A proline, one of an adjacent pair in a loop, was the most distinctive residue of the site examined on transcription elongation factor GreA from a Chloroflexota bacterium.

Target sequence: MADENNPEAVLVTEEDFETMKKNLIELNARVPELSQELHRTRADGDFSENAPLHAAREEMSKLQSSIRDLEAQINNAVIQSNRNDGRSGLGSVITIRDANGNEREITLVSHVEANPPTHISIESPMGEALFNRASGELAKFDAPKGEIALQILNIKN

Starting binder, a 72-residue minibinder: MTKAEKLLKELENDDDILVQAYYAYLIEKWRKRGRKEDELKKFLKSLSEEIEENNLTYEELKKVFFKWVRER

The predicted pose of the binder on its target:
């Protein structure tokens, strides 16, 4: 098995992976509850005005899609260690300065742990630009307003 | 232009790099899945409805935006 050659690989920490598995368990636990609601709603019978049935069907479809997506992420997950070489990577806390001189602190995380505004996925345009960088480097990414340049001031691993 | 259209235009052009970063994130995520046009359209429609239903200020819209990026 060629793990490192898998283009679908999802880089995660060990903690992220356990969280993904826990979330999958929680999503799966909702399936029988929602199936029971669908069954009860059908038994009530007025099909022309059954907004609860339509809502429950839509919720089940969304739930099943979420389960499928999460299963794929778990199947493609590659566990990675934090960096010790002073460069940015998964789990790094980076201080950046933008073109307006505003300084802020962001954390590079896996796709699973992306949490706006400050926890930036390494798979995002900004995260990719900041990944594997050293203090003092300039990182650039494309955004709706145009290209954004960020000065890396500090990296805490 | 409606209130929602004005606020969504302001969001797209916000100078806050985190707004820009997460907007770019959503666009790229949906592009890689081959669903960019449909998903972006649905997302913006949902935000428009939220703005109008709750008469959101721009700052409230930004909070909803960040929350929904996390969820989607």

The binder's second helix lay across the target from Arg104 and Phe141 to Pro125, while its fourth helix met the proline pair, Pro116 and Pro117. All structures and effects on binding came from computational prediction and are plausible estimates, not measurements. Each candidate carried one change and was compared with the parent sequence, meaning the best design up to that point.

## Candidate 1: R70M

Arg70, in the binder's fourth helix, rested against the target's Asn115 and Pro116. The R70M variant was predicted to be a weaker binder than the parent sequence. Methionine kept Pro116 but exchanged Asn115 for Ala114, and the binder's Gln20 lost its hydrogen bond to the backbone of target Lys145. A polar tip may suit this loop better than a nonpolar one.

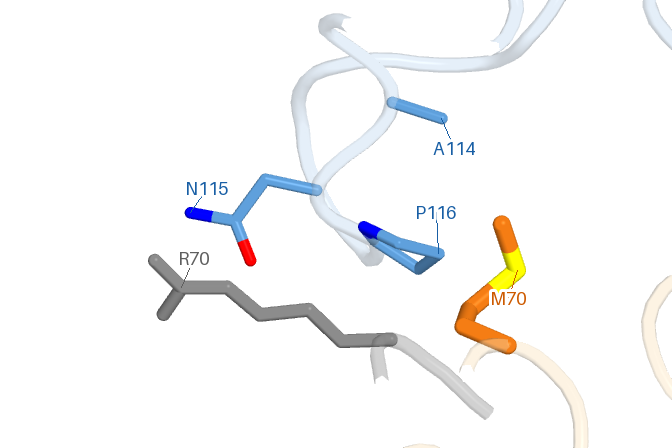
R70M beside target Ala114, Asn115 and Pro116, with the old side chain gray, the new one orange and target residues blue. The close-ups each come from a single predicted structure, whose polar contacts are dashed; the text goes by what most predictions agree on, which may be fewer bonds.

## Candidate 2: F66R

Phe66, also in the binder's fourth helix, lay against the target's Pro116 and Pro117. In silico, the affinity of F66R declined sharply relative to the parent sequence. No reliable bound arrangement emerged. Proline rings stack well against aromatic faces, and a flexible, charged arginine was probably a poor substitute.

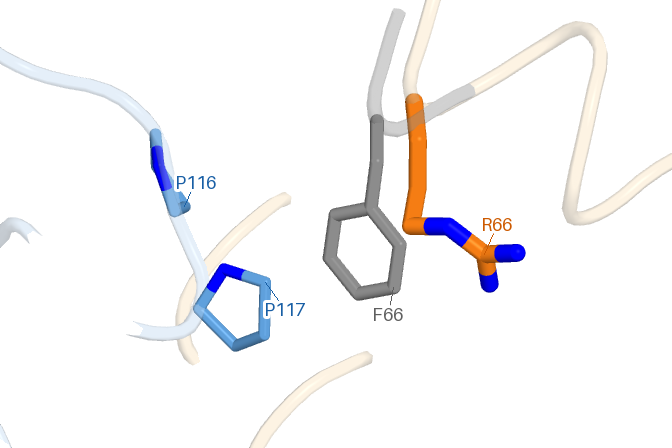
F66R with target Pro116 and Pro117.

## Candidate 3: F66L

F66L put an aliphatic side chain in place of the ring that covered both target prolines. Against the parent sequence, the computed result was far worse. Leucine reached only Pro116, and the binder's Tyr22 also lost touch with Pro117. Hydrophobicity alone was apparently insufficient without the ring's breadth.

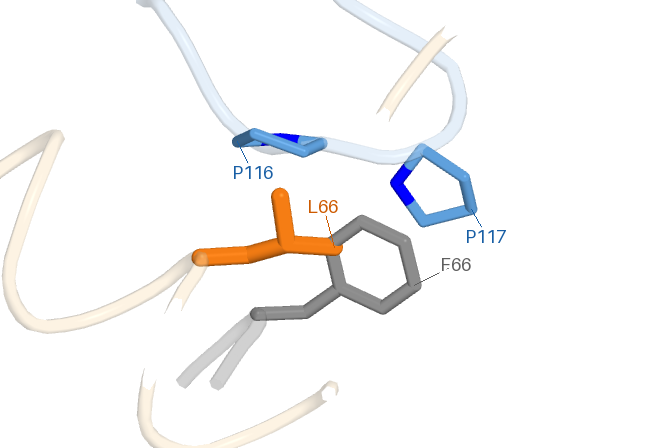
F66L with target Pro116 and Pro117.

## Candidate 4: E12P

Glu12, near the end of the binder's first helix, only grazed the target's Pro144 and Lys145. Swapping in E12P left a much weaker predicted binder, whose position on the target was uncertain. Proline lacks the amide hydrogen a helix needs, so it may have distorted the stretch that presented binder Asn13 and Asp15 to Lys145.

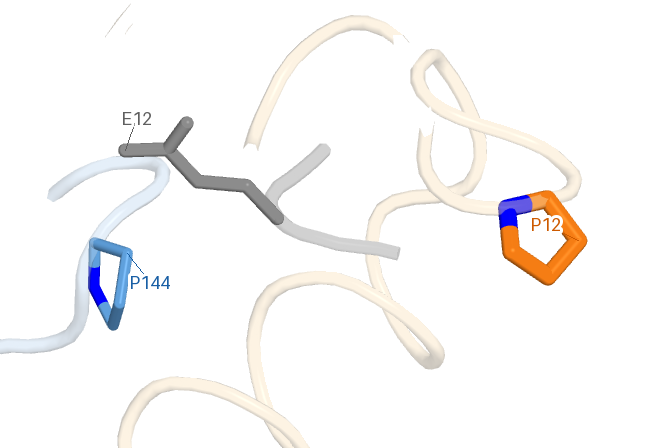
E12P near target Pro144, with the variant laid onto the parent's pose.

## Candidate 5: Y22L

Tyr22, in the binder's second helix, touched the target's Pro116, Pro117 and Ile120 and hydrogen-bonded to the backbone of His119. Toward this target, Y22L was modelled as a worse binder than the parent sequence. Leucine retained only Pro116, from which binder Phe66 and Val69 both withdrew. A flat ring probably fitted this loop better than a branched chain.

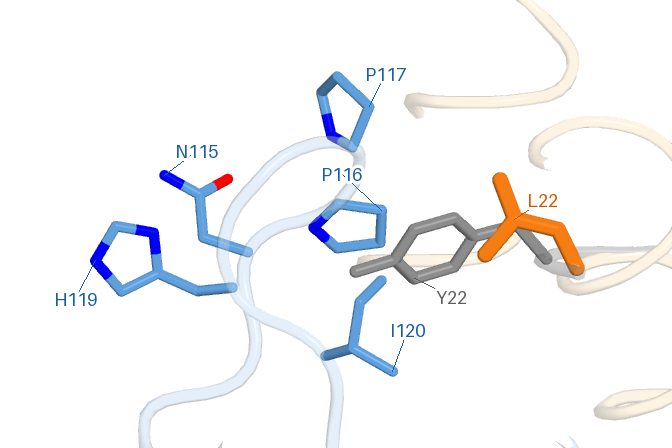
Y22L with target Asn115, Pro116, Pro117, His119 and Ile120.

## Candidate 6: F66K

F66K replaced the binder's ring over Pro116 and Pro117 with lysine. This variant was predicted to bind much more weakly than the parent sequence, and it could not be placed with confidence. A thin, charged chain presumably offered the prolines too little surface.

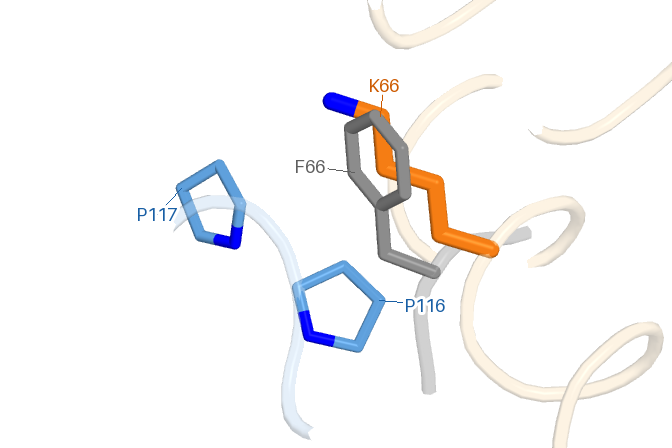
F66K with target Pro116 and Pro117.

## Candidate 7: F66Q

F66Q introduced a neutral amide where binder Phe66 had met the proline pair. In silico, affinity fell far below that of the parent sequence, and no dependable complex formed. Since glutamine is uncharged, the missing ring was a likelier common cause at this position than added charge.

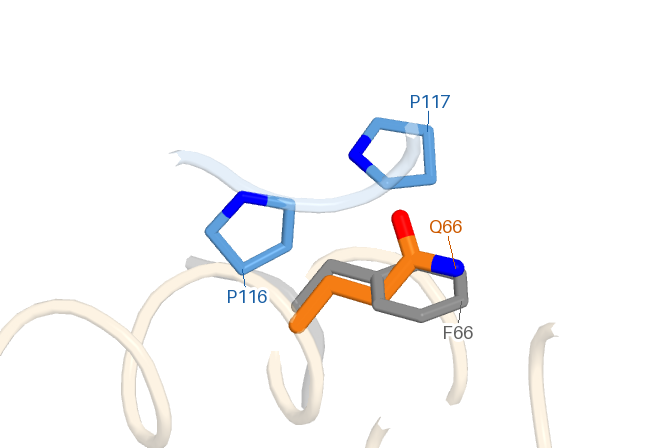
F66Q with target Pro116 and Pro117, the variant laid onto the parent's pose.

## Candidate 8: V69K

Val69, in the binder's fourth helix, touched the target's Pro116. With the parent sequence as reference, V69K was computed to be about equivalent. Lysine made no lasting contact, which suggested that the valine was dispensable. Binder Tyr22 also lost Pro117, Ile120 and its hydrogen bond to His119, and the contacts did not explain why this cost so little. The change was not kept.

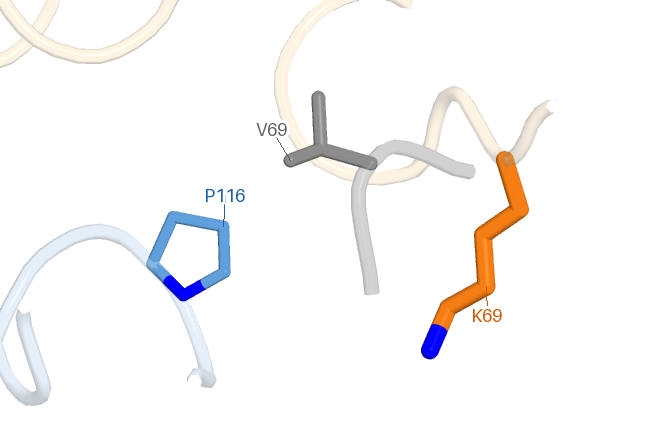
V69K near target Pro116.

## Candidate 9: E28S

Glu28, in the binder's second helix, leaned on the target's Pro125. Swapping in E28S gave a stronger predicted binder. Serine kept that contact, and binder Tyr25 gained one with target Ser121. The smaller, neutral side chain may have let the helix settle more closely, or eased repulsion from the target's Glu123 and Glu128. E28S was carried forward in the parent sequence.

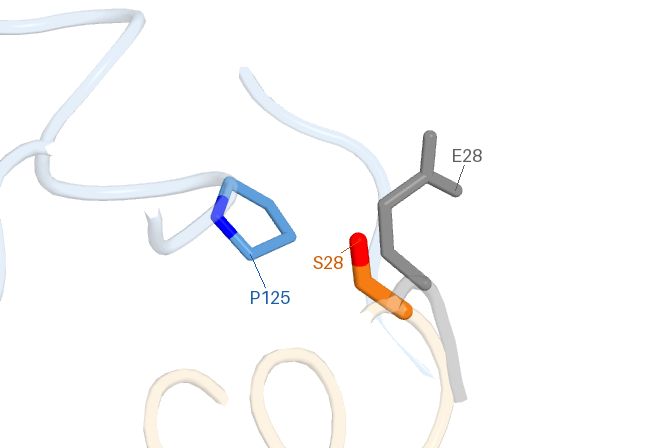
E28S against target Pro125.

## Candidate 10: Y58L

Tyr58, in the binder's fourth helix, had no persistent contact with the target. Y58L was predicted to be about as good a binder as the parent sequence. Leucine likewise stayed clear of the interface and presumably served the fold similarly. The parent sequence was retained.

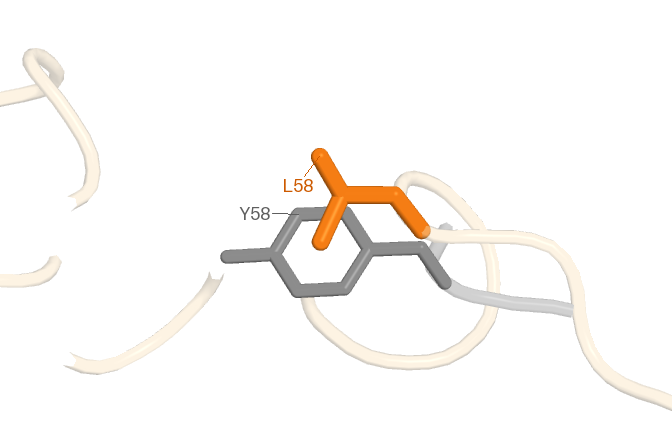
Y58L, with no target residue close enough to be drawn.

## Candidate 11: F66I

F66I placed a β-branched side chain where the binder's ring had spanned Pro116 and Pro117. The variant was modelled as a far weaker binder than the parent sequence. Like leucine, isoleucine reached only Pro116, and binder Tyr22 lost Pro117, Ile120 and its His119 hydrogen bond. This supported the inference that the loop needed a broad aromatic face here.

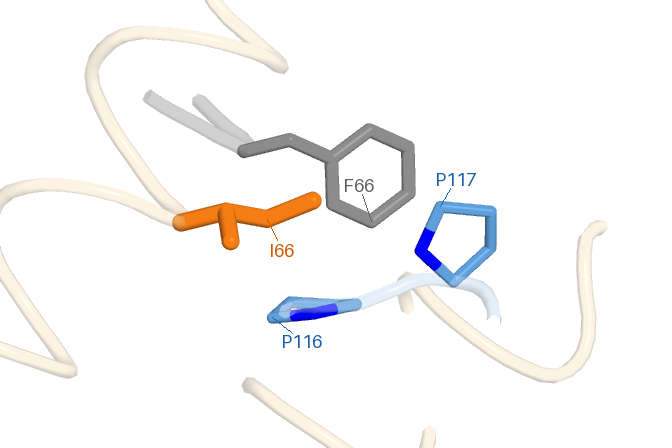
F66I with target Pro116 and Pro117.

## Candidate 12: K67E

Lys67, next to Phe66 in the binder, did not consistently touch the target. In silico, the affinity of K67E dropped steeply relative to the parent sequence. Glutamate made no steady contact either, yet binder Phe66 lost Pro116, Tyr22 lost Pro117 and Tyr25 lost Ser121. No direct contact accounted for this; the charge reversal may have shifted the helix or been unfavorable near an acidic target.

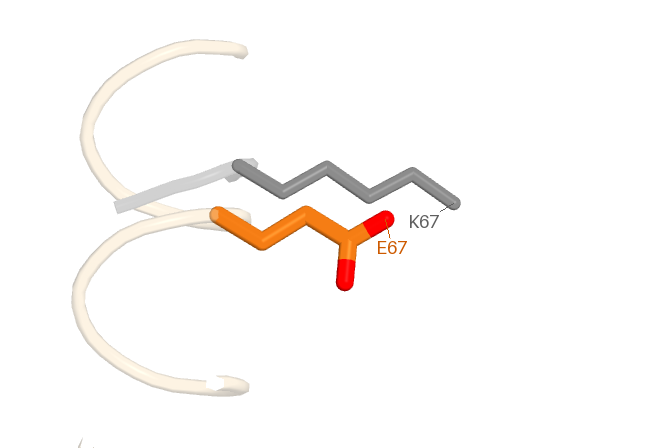
K67E, with no target residue near enough to be shown.

## Candidate 13: L18D

Leu18, early in the binder's second helix, lay against the target's Arg104 and Pro117. Set against the parent sequence, L18D was computed to be far worse. Aspartate still touched Pro117 and formed a salt bridge with Arg104, but binder Asp16 lost its own bridge to that arginine, and Ile17 lost Asp98 and Arg104. The new ion pair seemed merely to replace an existing one while putting charge into a largely nonpolar patch.

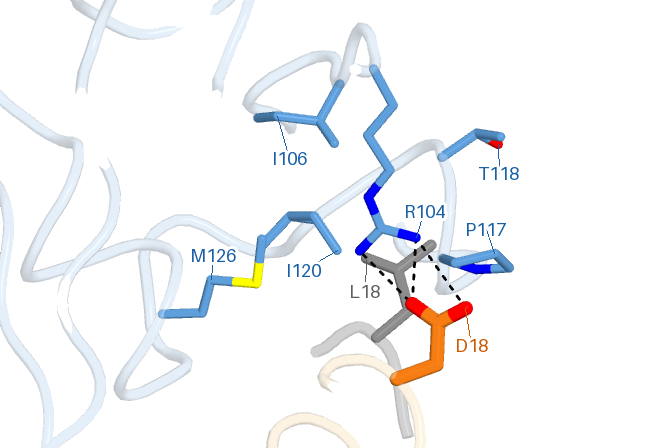
L18D among target Arg104, Ile106, Pro117, Thr118, Ile120 and Met126.

## Candidate 14: R70F

R70F put an aromatic ring where binder Arg70 had met the target's Asn115 and Pro116. Swapping it in produced a much weaker predicted binder. Phenylalanine touched His111, Ala114 and Pro116, but binder Tyr22, Tyr25 and Val69 lost Pro117, Ser121 and Pro116, respectively. As with methionine, a nonpolar residue moved from Asn115 toward Ala114, perhaps unsettling its neighbors.

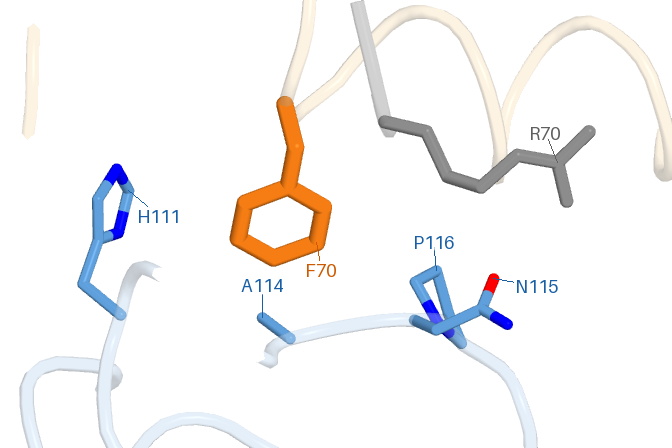
R70F with target His111, Ala114, Asn115 and Pro116.

## Candidate 15: A21L

Ala21, in the binder's second helix, sat against the target's Met126 and Phe141. For this target, A21L was predicted to be a far worse binder than the parent sequence. The model found no convincing way to dock it. A methyl group probably filled the available space, so that leucine held the helix away.

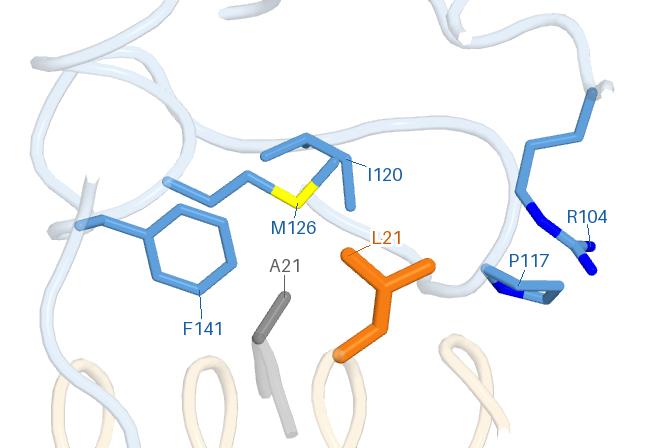
A21L among target Arg104, Pro117, Ile120, Met126 and Phe141.

## Candidate 16: Y22Q

Y22Q exchanged the binder tyrosine that touched Pro116, Pro117, Ile120 and the His119 backbone for glutamine. The variant was expected to bind more weakly than the parent sequence. Glutamine, like leucine, kept only Pro116, and binder Val69 lost that proline. Hydrogen-bonding capacity apparently did not compensate for a missing ring.

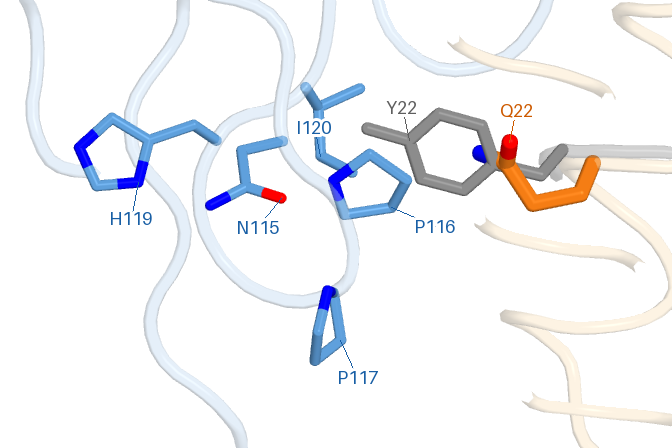
Y22Q with target Asn115, Pro116, Pro117, His119 and Ile120.

## Candidate 17: Y22H

Y22H substituted histidine for the same tyrosine, which lay along the target loop from Pro116 to Ile120. In silico, affinity improved over the parent sequence. Histidine touched only Pro117. Binder Phe66, Val69 and Arg70 all left Pro116, while Arg70 gained contact with target Val112, including a hydrogen bond to its backbone, and binder Asn13 gained a backbone hydrogen bond to Lys145.

The smaller ring may have preserved the Pro117 contact that leucine and glutamine lost, while letting the fourth helix reposition. Tyrosine's hydrogen bond was evidently not essential. Y22H joined E28S in the parent sequence.

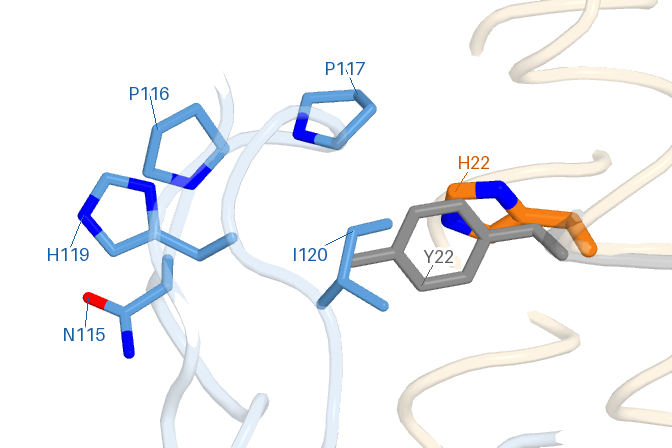
Y22H with target Asn115, Pro116, Pro117, His119 and Ile120.

## Candidate 18: A21F

In the updated parent sequence, binder Ala21 touched the target's Met126. Against this reference, A21F was computed to be far worse, with no trustworthy bound structure. Together with the leucine result, this pointed to a space too tight for a large side chain, however hydrophobic.

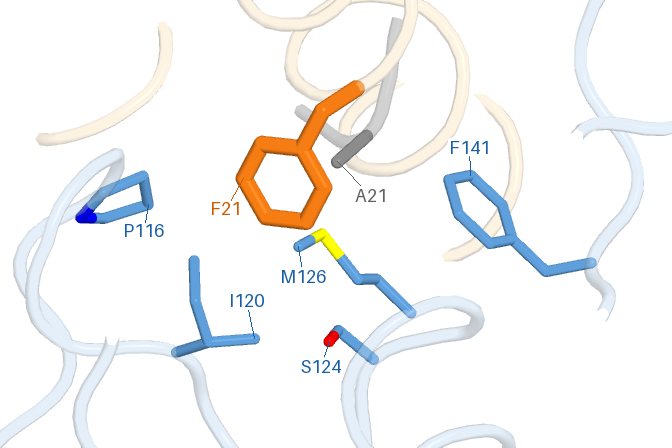
A21F among target Pro116, Ile120, Ser124, Met126 and Phe141.

## Candidate 19: W30F

Trp30, in the binder's second helix, made no sustained contact with the target. Swapping in W30F yielded a stronger predicted binder than the parent sequence. Phenylalanine also stayed off the target, so the contacts did not explain the gain; better packing within the binder was one possibility. The change was kept.

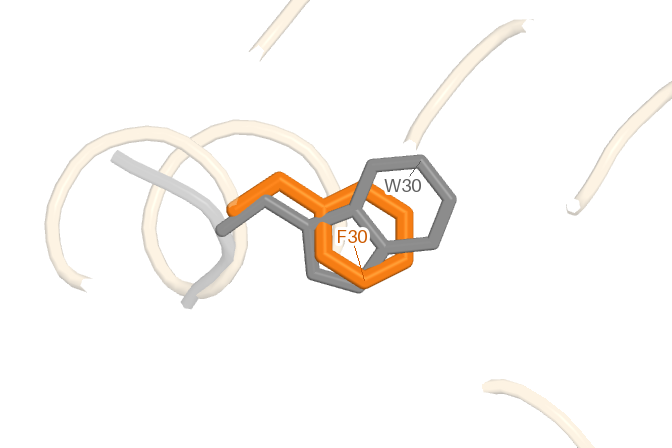
W30F, with no target residue within drawing range.

## The final design

The best design combined E28S, Y22H and W30F. It was predicted to bind far better than the starting binder, and its interface was modelled with confidence.

Final sequence: MTKAEKLLKELENDDDILVQAHYAYLISKFRKRGRKEDELKKFLKSLSEEIEENNLTYEELKKVFFKWVRER

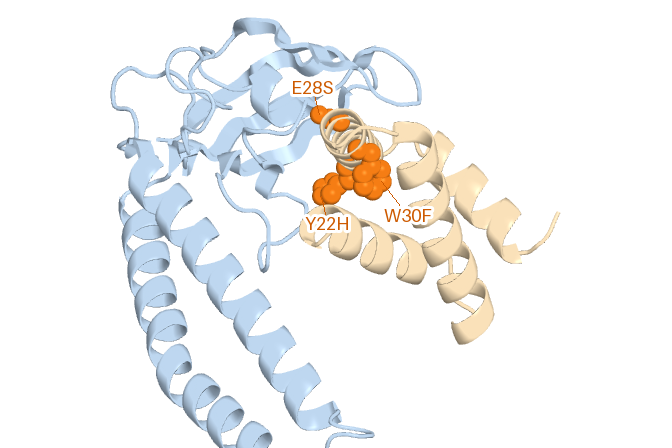
The final complex, with the target pale blue, the binder pale orange and the side chains that differ from the start as orange spheres.

## What the predictions favored

At the target's proline loop, the predictions favored aromatic rings: phenylalanine at binder position 66 and the compact histidine at 22, both against Pro117 in the final model. Arginine was preferred at 70, where it ultimately hydrogen-bonded to the backbone of Val112, Asn115, Pro116 and His119. Along the second helix, they favored alanine at 21 against Met126 and Phe141, serine at 28 against Pro125, and nonpolar leucine at 18 beside Arg104.

Other binder contacts persisted but were not tested by substitution. Asp15 and Asp16 paired with the target's Lys145 and Arg104, Asn13 and Gln20 hydrogen-bonded to Lys145, and Ile17, Tyr23, Ala24 and Tyr25 supplied packing.

The predictions disfavored bulk at 21, non-aromatic residues at 22 and 66, nonpolar replacements at 70, aspartate at 18 and proline at 12. Positions 58 and 69 tolerated the changes tried. Lying off the interface did not make a position neutral, since the predictions preferred lysine to glutamate at 67 and phenylalanine to tryptophan at 30.